# Side-chain changes in a minibinder against an Asp23/Gls24 family protein

The target was an Asp23/Gls24 family envelope stress response protein from Streptomycetaceae, or possibly one domain of it: MSGDAQLHAAVLRAAAGAAKDTPGVAFLRPGLGELLRGTVTREAPAGRNGRVAGVRAERGPGPGQWRIRVHLAVRRGHRALDVTRAVRPRVMAAVQEALRTAGEAATTVAVSVTVTDIT

The starting design was a minibinder of 73 residues: GYLVTVQDSPEGEYLNIYPLDNPEKVYYLPAYADGKPFDDMSYDELAKVLRKNFPELSDKDIEEIAEKIKKAQ

The site centered on a target strand running from Ala110 to Val115, which paired with the binder's first strand through backbone hydrogen bonds. Beside it, a target helix presented nonpolar Ala80 and Leu81, polar Thr84, and charged Asp82, Arg85 and Arg88, with Arg79 in the preceding loop. Target Leu32 and Leu36 formed a separate hydrophobic patch.

All structures and binding effects described here were predicted by a model, and experiments might show something different.

## 1. Mutant D8E

Asp8, in the binder's first strand, lay against target Thr84, formed a salt bridge with Arg88 and shared a backbone hydrogen bond with Val113. D8E lengthened its side chain by one methylene group.

Predicted binding was weaker than for the starting design. The mutant could not be placed reliably on the target, so its contacts were unknown. Because the charge was unchanged, the result suggested that side-chain length mattered here.

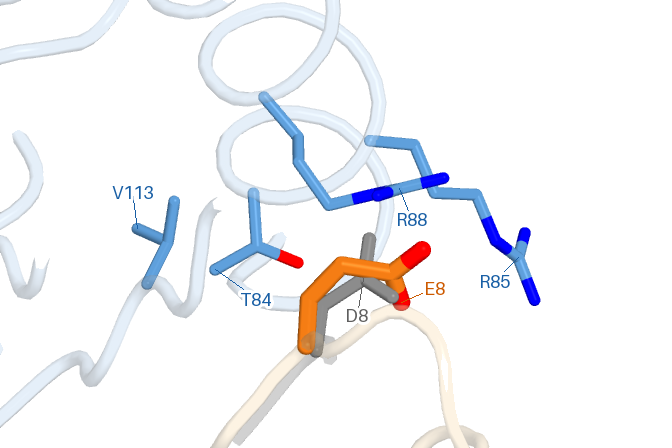
The D8E change, with the old side chain in gray, the new one in orange, and target Thr84, Arg85, Arg88 and Val113 in blue. These views use one predicted model apiece and draw its polar contacts as dashes; the text follows the consensus of the predictions, so the two can differ.

## 2. Mutant D39I

D39I put a branched hydrocarbon into a binder loop, where Asp39 had touched target Arg79 and Leu81 and sat near the like charge of Asp82.

The mutant was a poorer predicted binder, with no dependable model of its complex. Any relief of repulsion was perhaps outweighed by the loss of an acidic group beside target Arg79.

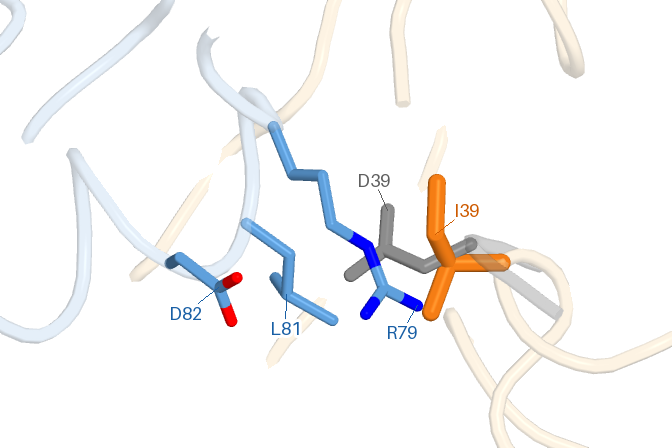
The D39I change beside target Arg79, Leu81 and Asp82.

## 3. Mutant Y18I

In the binder's second strand, Tyr18 rested on target Leu32 and Leu36. Y18I exchanged its aromatic ring for a smaller aliphatic group.

Predicted binding became far weaker, and the starting design was retained. No bound arrangement emerged with confidence, but isoleucine may have lacked the reach and broad face needed to cover the leucine patch.

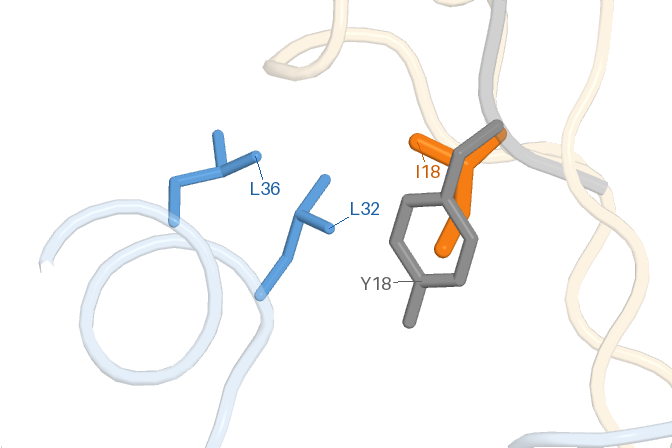
The Y18I change with target Leu32 and Leu36.

## 4. Mutant P10D

Pro10, in the loop after the binder's first strand, contacted target Ala110. P10D replaced its rigid ring with a short acidic side chain.

This mutant was a better predicted binder and became the best design so far. Asp10 formed a salt bridge with target Arg88, and binder Asp8 gained a hydrogen bond to target Thr84. Binder Asp39 no longer touched target Leu81 or lay close to Asp82. The added charge pairing probably helped, although a more flexible loop could also have contributed.

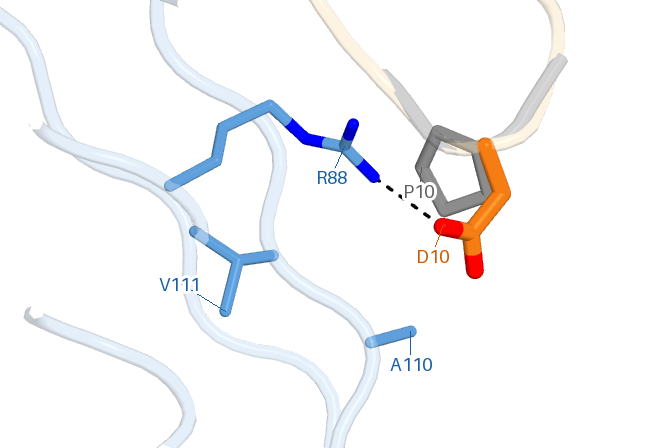
The P10D change near target Arg88, Ala110 and Val111.

## 5. Mutant D8Y

With P10D in place, D8Y substituted a large aromatic residue for the aspartate that hydrogen-bonded to target Thr84 and paired with Arg88.

The result was weaker predicted binding. Tyr8 kept the backbone bond to target Val113 and lay against Thr84, Arg85 and Arg88, but the side-chain hydrogen bond and salt bridge were gone. Broader packing apparently could not replace them, even with a new salt bridge between binder Asp39 and target Arg79.

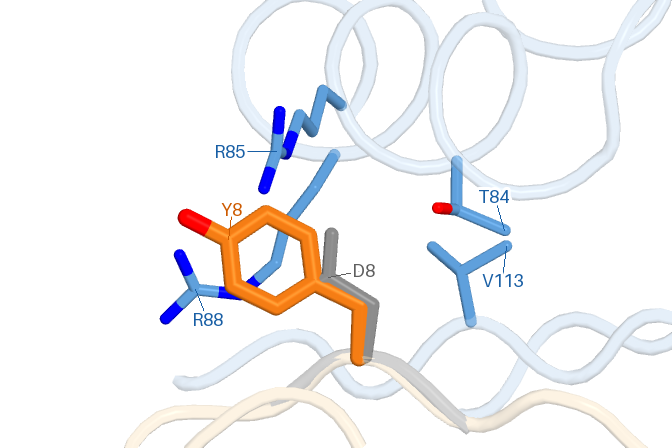
The D8Y change among target Thr84, Arg85, Arg88 and Val113.

## 6. Mutant L20Q

The binder's loop residue Leu20 only grazed target Leu36. L20Q made this position polar.

Predicted binding was essentially unchanged, and the change was not kept. Gln20 made no lasting contact with the target, and binder Val6 lost its contact with target Leu81. The leucine had probably contributed little from its peripheral position.

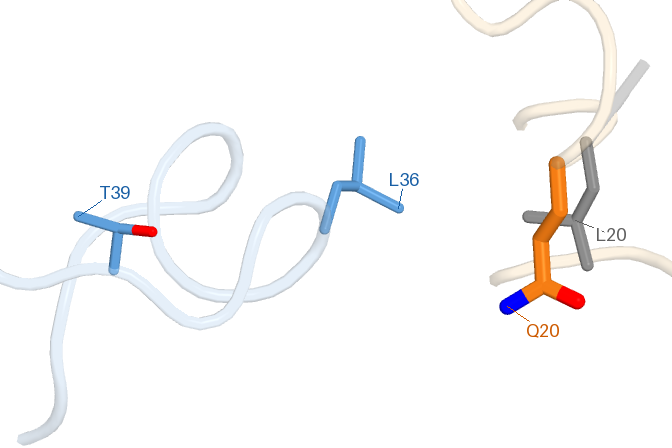
The L20Q change with target Leu36 and Thr39.

## 7. Mutant D8L

D8L replaced binder Asp8, the partner of target Thr84 and Arg88, with a nonpolar residue of similar shape.

The mutant was a poorer predicted binder than the best design so far. Like tyrosine, leucine preserved the backbone bond to target Val113 and touched Thr84, Arg85 and Arg88, while binder Asp39 gained a salt bridge to target Arg79. Taken together, the glutamate, tyrosine and leucine results implied that position 8 needed both a negative charge and a short side chain.

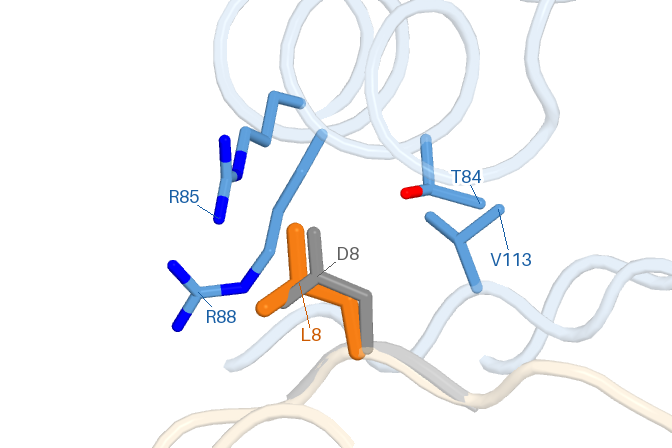
The D8L change alongside target Thr84, Arg85, Arg88 and Val113.

## 8. Mutant L3Y

Near the beginning of the binder's first strand, Leu3 leaned on target Leu36. L3Y introduced a bulkier, aromatic side chain.

The mutant was a comparable predicted binder, and leucine stayed. Tyr3 brushed target Leu32, Thr116, Asp117 and Thr119. Meanwhile, binder Val6 lost contact with target Ala80 and Leu81, as did binder Tyr18 with target Leu36. The light new contacts may have offset the lost packing.

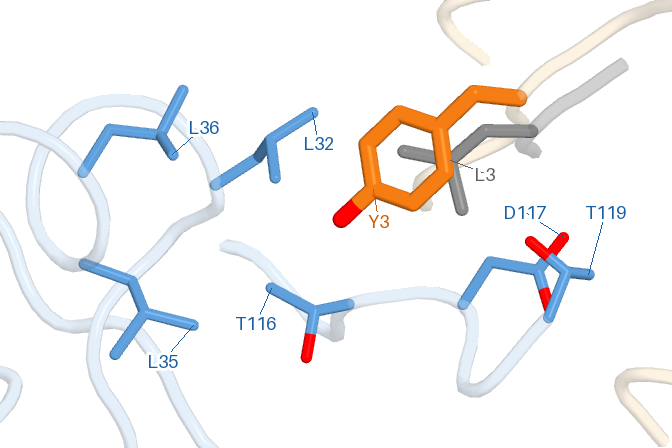
The L3Y change with target Leu32, Leu35, Leu36, Thr116, Asp117 and Thr119.

## 9. Mutant E13P

Glu13, in the binder's second strand, lay across target Leu81 and Arg85 and formed a salt bridge with the latter. E13P converted it to proline.

Predicted binding weakened. Pro13 touched only target Leu81, and the binder also lost Asp8's hydrogen bond to target Thr84 and Pro23's contact with target Leu36. Binder Tyr32 gained a hydrogen bond to target Arg85, and binder Asp39 a salt bridge to target Arg79. These apparently did not make up for the missing glutamate, and proline, which lacks an amide hydrogen, may also have disturbed the strand.

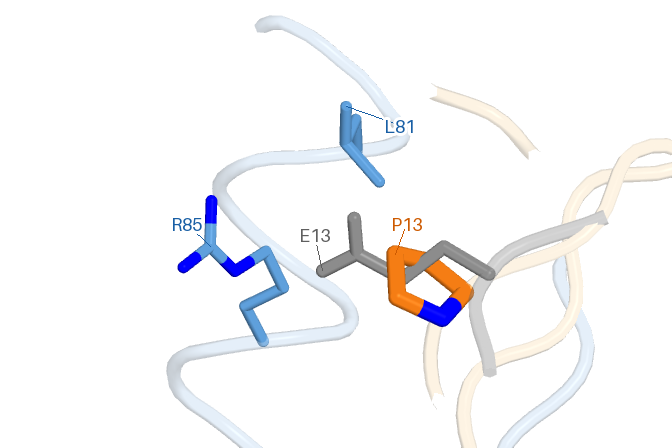
The E13P change next to target Leu81 and Arg85.

## 10. Mutant A72F

In the best design so far, Ala72 of the binder's second helix touched target Ile118. A72F added a phenyl ring to its methyl group.

Predicted binding was far stronger, and P10D+A72F was carried forward. Phe72 spread over target Ala80, Val115, Thr116, Asp117 and Ile118, although binder Ala31 lost contact with target Leu81. The larger side chain probably buried surface that alanine had left exposed.

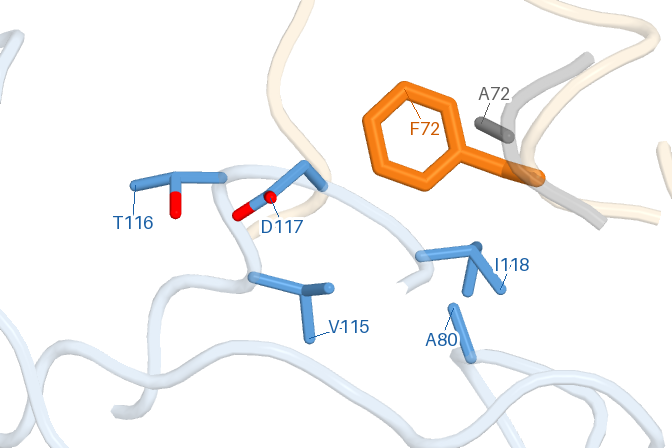
The A72F change among target Ala80, Val115, Thr116, Asp117 and Ile118.

## 11. Mutant P37Y

P37Y placed tyrosine in a binder loop, at a position where proline had no persistent contact with the target.

A better predicted binder resulted, making P10D+P37Y+A72F the best design so far. Tyr37 made only glancing contact with target Leu81 and Arg85, too little to explain the gain clearly. Removing proline may have let the loop settle more favorably.

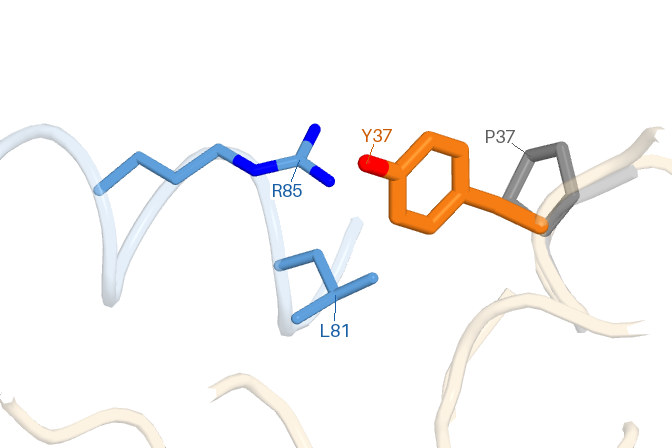
The P37Y change near target Leu81 and Arg85.

## 12. Mutant D39E

Binder Asp39 now touched target Arg79 and Leu81, made a backbone hydrogen bond to Arg79 and again lay near Asp82. D39E extended the side chain while preserving its charge.

Predicted binding stayed about level, so aspartate was retained. Glu39 kept the packing, formed a salt bridge with target Arg79 and hydrogen-bonded to the backbone of Ala80 and Leu81. Binder Tyr37 settled against target Leu81, but binder Val6 and Phe72 lost their contacts with target Ala80. The gains and losses seemed to cancel.

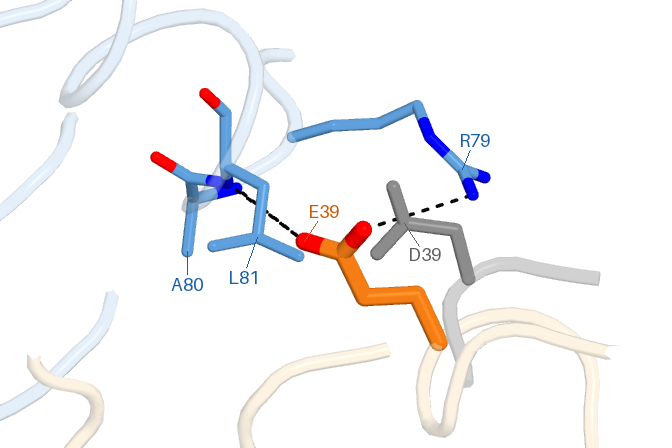
The D39E change beside target Arg79, Ala80 and Leu81.

## 13. Mutant F72L

F72L put a smaller hydrophobic residue in place of binder Phe72, which covered target Ala80 and Val115 through Ile118 and shared a backbone hydrogen bond with Ala80.

There was little difference in predicted binding, and phenylalanine stayed. Leu72 contacted only target Asp117. Binder Tyr37 gained packing against target Leu81, while binder Val6 drew away from target Ala80, and binder Asp39 from target Leu81 and Asp82. The contacts did not readily explain this tolerance, but an aromatic ring appeared unnecessary.

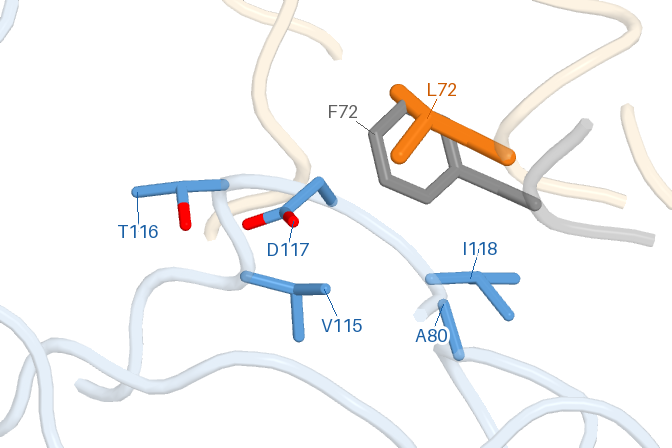
The F72L change with target Ala80, Val115, Thr116, Asp117 and Ile118.

## 14. Mutant S9F

Ser9, at the end of the binder's first strand, lay against target Ser112. S9F made it large and nonpolar.

The mutant was a similar predicted binder and was not carried forward. Phe9 still touched target Ser112, and binder Asp8 gained a backbone hydrogen bond to target Arg88. The ring found no new partner, which probably explained its lack of effect.

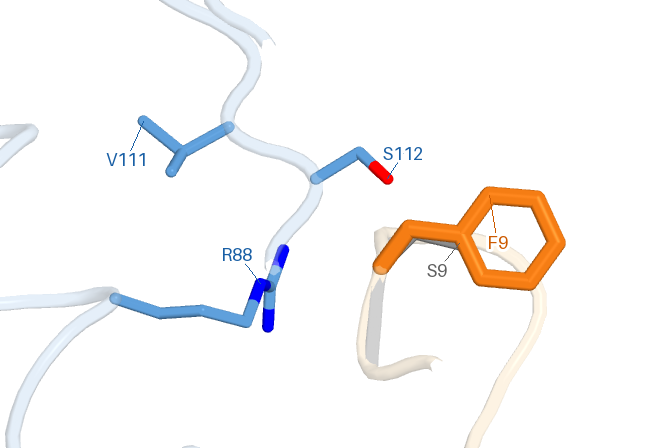
The S9F change near target Arg88, Val111 and Ser112.

## 15. Mutant D39P

D39P introduced proline where binder Asp39 contacted target Arg79 and Leu81 and made a backbone hydrogen bond to Arg79.

This was a far poorer predicted binder than the best design so far. Pro39 had no stable contact with the target. Like isoleucine, proline removed the negative charge that the tolerated glutamate had preserved, and its constrained backbone may also have bent the loop away from the site.

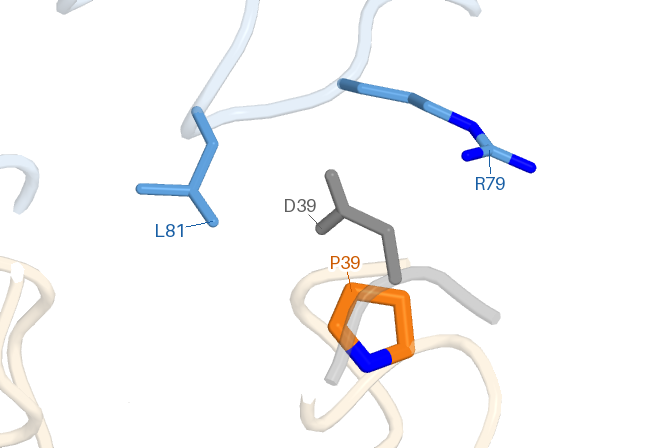
The D39P change with target Arg79 and Leu81.

## 16. Mutant F72Y

F72Y added a hydroxyl group to the binder ring that rested on target Ala80 and Val115 through Ile118.

Predicted binding was much the same, and Phe72 was retained. Tyr72 kept the backbone bond to target Ala80 and most of the packing, but met Thr116 through a hydrogen bond to its backbone. The similar results for phenylalanine, leucine and tyrosine suggested that nonpolar bulk beyond alanine mattered more than exact shape.

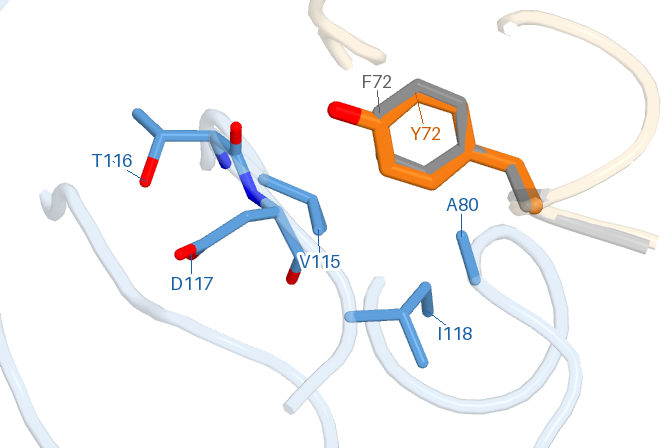
The F72Y change alongside target Ala80, Val115, Thr116, Asp117 and Ile118.

## 17. Mutant Q73Y

The binder's C-terminal residue, Gln73, made only faint contact with target Arg79. Q73Y exchanged its amide for a phenol ring.

The change left predicted binding about the same and was not adopted. Tyr73 skimmed target His78 and Arg79. Elsewhere, binder Asp8 gained a backbone hydrogen bond to target Arg88, binder Tyr37 settled on target Leu81, and binder Asp39 withdrew from target Leu81 and Asp82. The chain end was probably too loosely engaged to matter much.

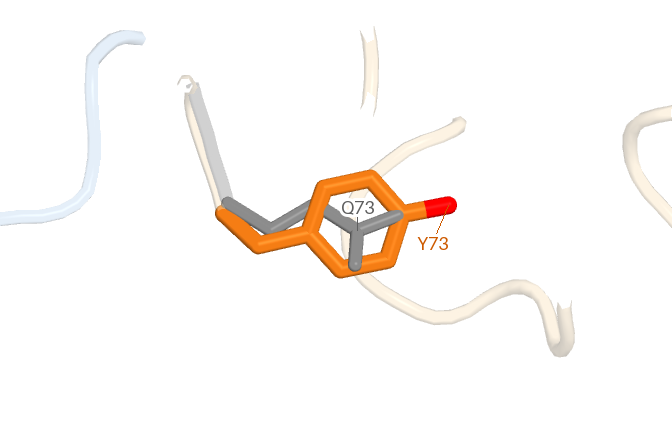
The Q73Y change, with no target residue near enough to be drawn.

## The final design and what the target favors

The best design overall was P10D+P37Y+A72F, a far better predicted binder than the start, with a confidently modelled interface: GYLVTVQDSDEGEYLNIYPLDNPEKVYYLPAYADGKYFDDMSYDELAKVLRKNFPELSDKDIEEIAEKIKKFQ

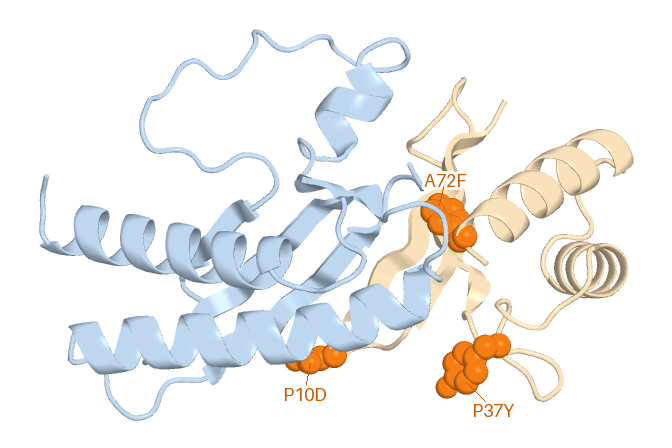
The whole final complex, with the target in pale blue, the binder in pale orange and the side chains that differ from the start as orange spheres.

The predictions favored a binder whose first strand paired with the target's, joining binder Val6 and Asp8 to target Val115 and Val113. Around this pairing, acidic side chains met the target's arginines: binder Asp8 and Asp10 at Arg88, Glu13 at Arg85, and Asp39 and Asp40 at Arg79. Position 8 did best with aspartate, whereas position 39 accepted either acid.

The favored packing came from binder Tyr18 on target Leu32 and Leu36, and from a large, mostly nonpolar residue at binder position 72, where phenylalanine, leucine and tyrosine served about equally. Tyrosine was also preferred to proline at position 37, for reasons the contacts left unclear. Extra aromatic bulk at binder positions 3, 9 and 73 brought no predicted benefit.

The predictions argued against lengthening or neutralizing the binder's Asp8, reducing Tyr18 to isoleucine, placing proline at position 13, and replacing the acid at position 39 with isoleucine or, especially, proline.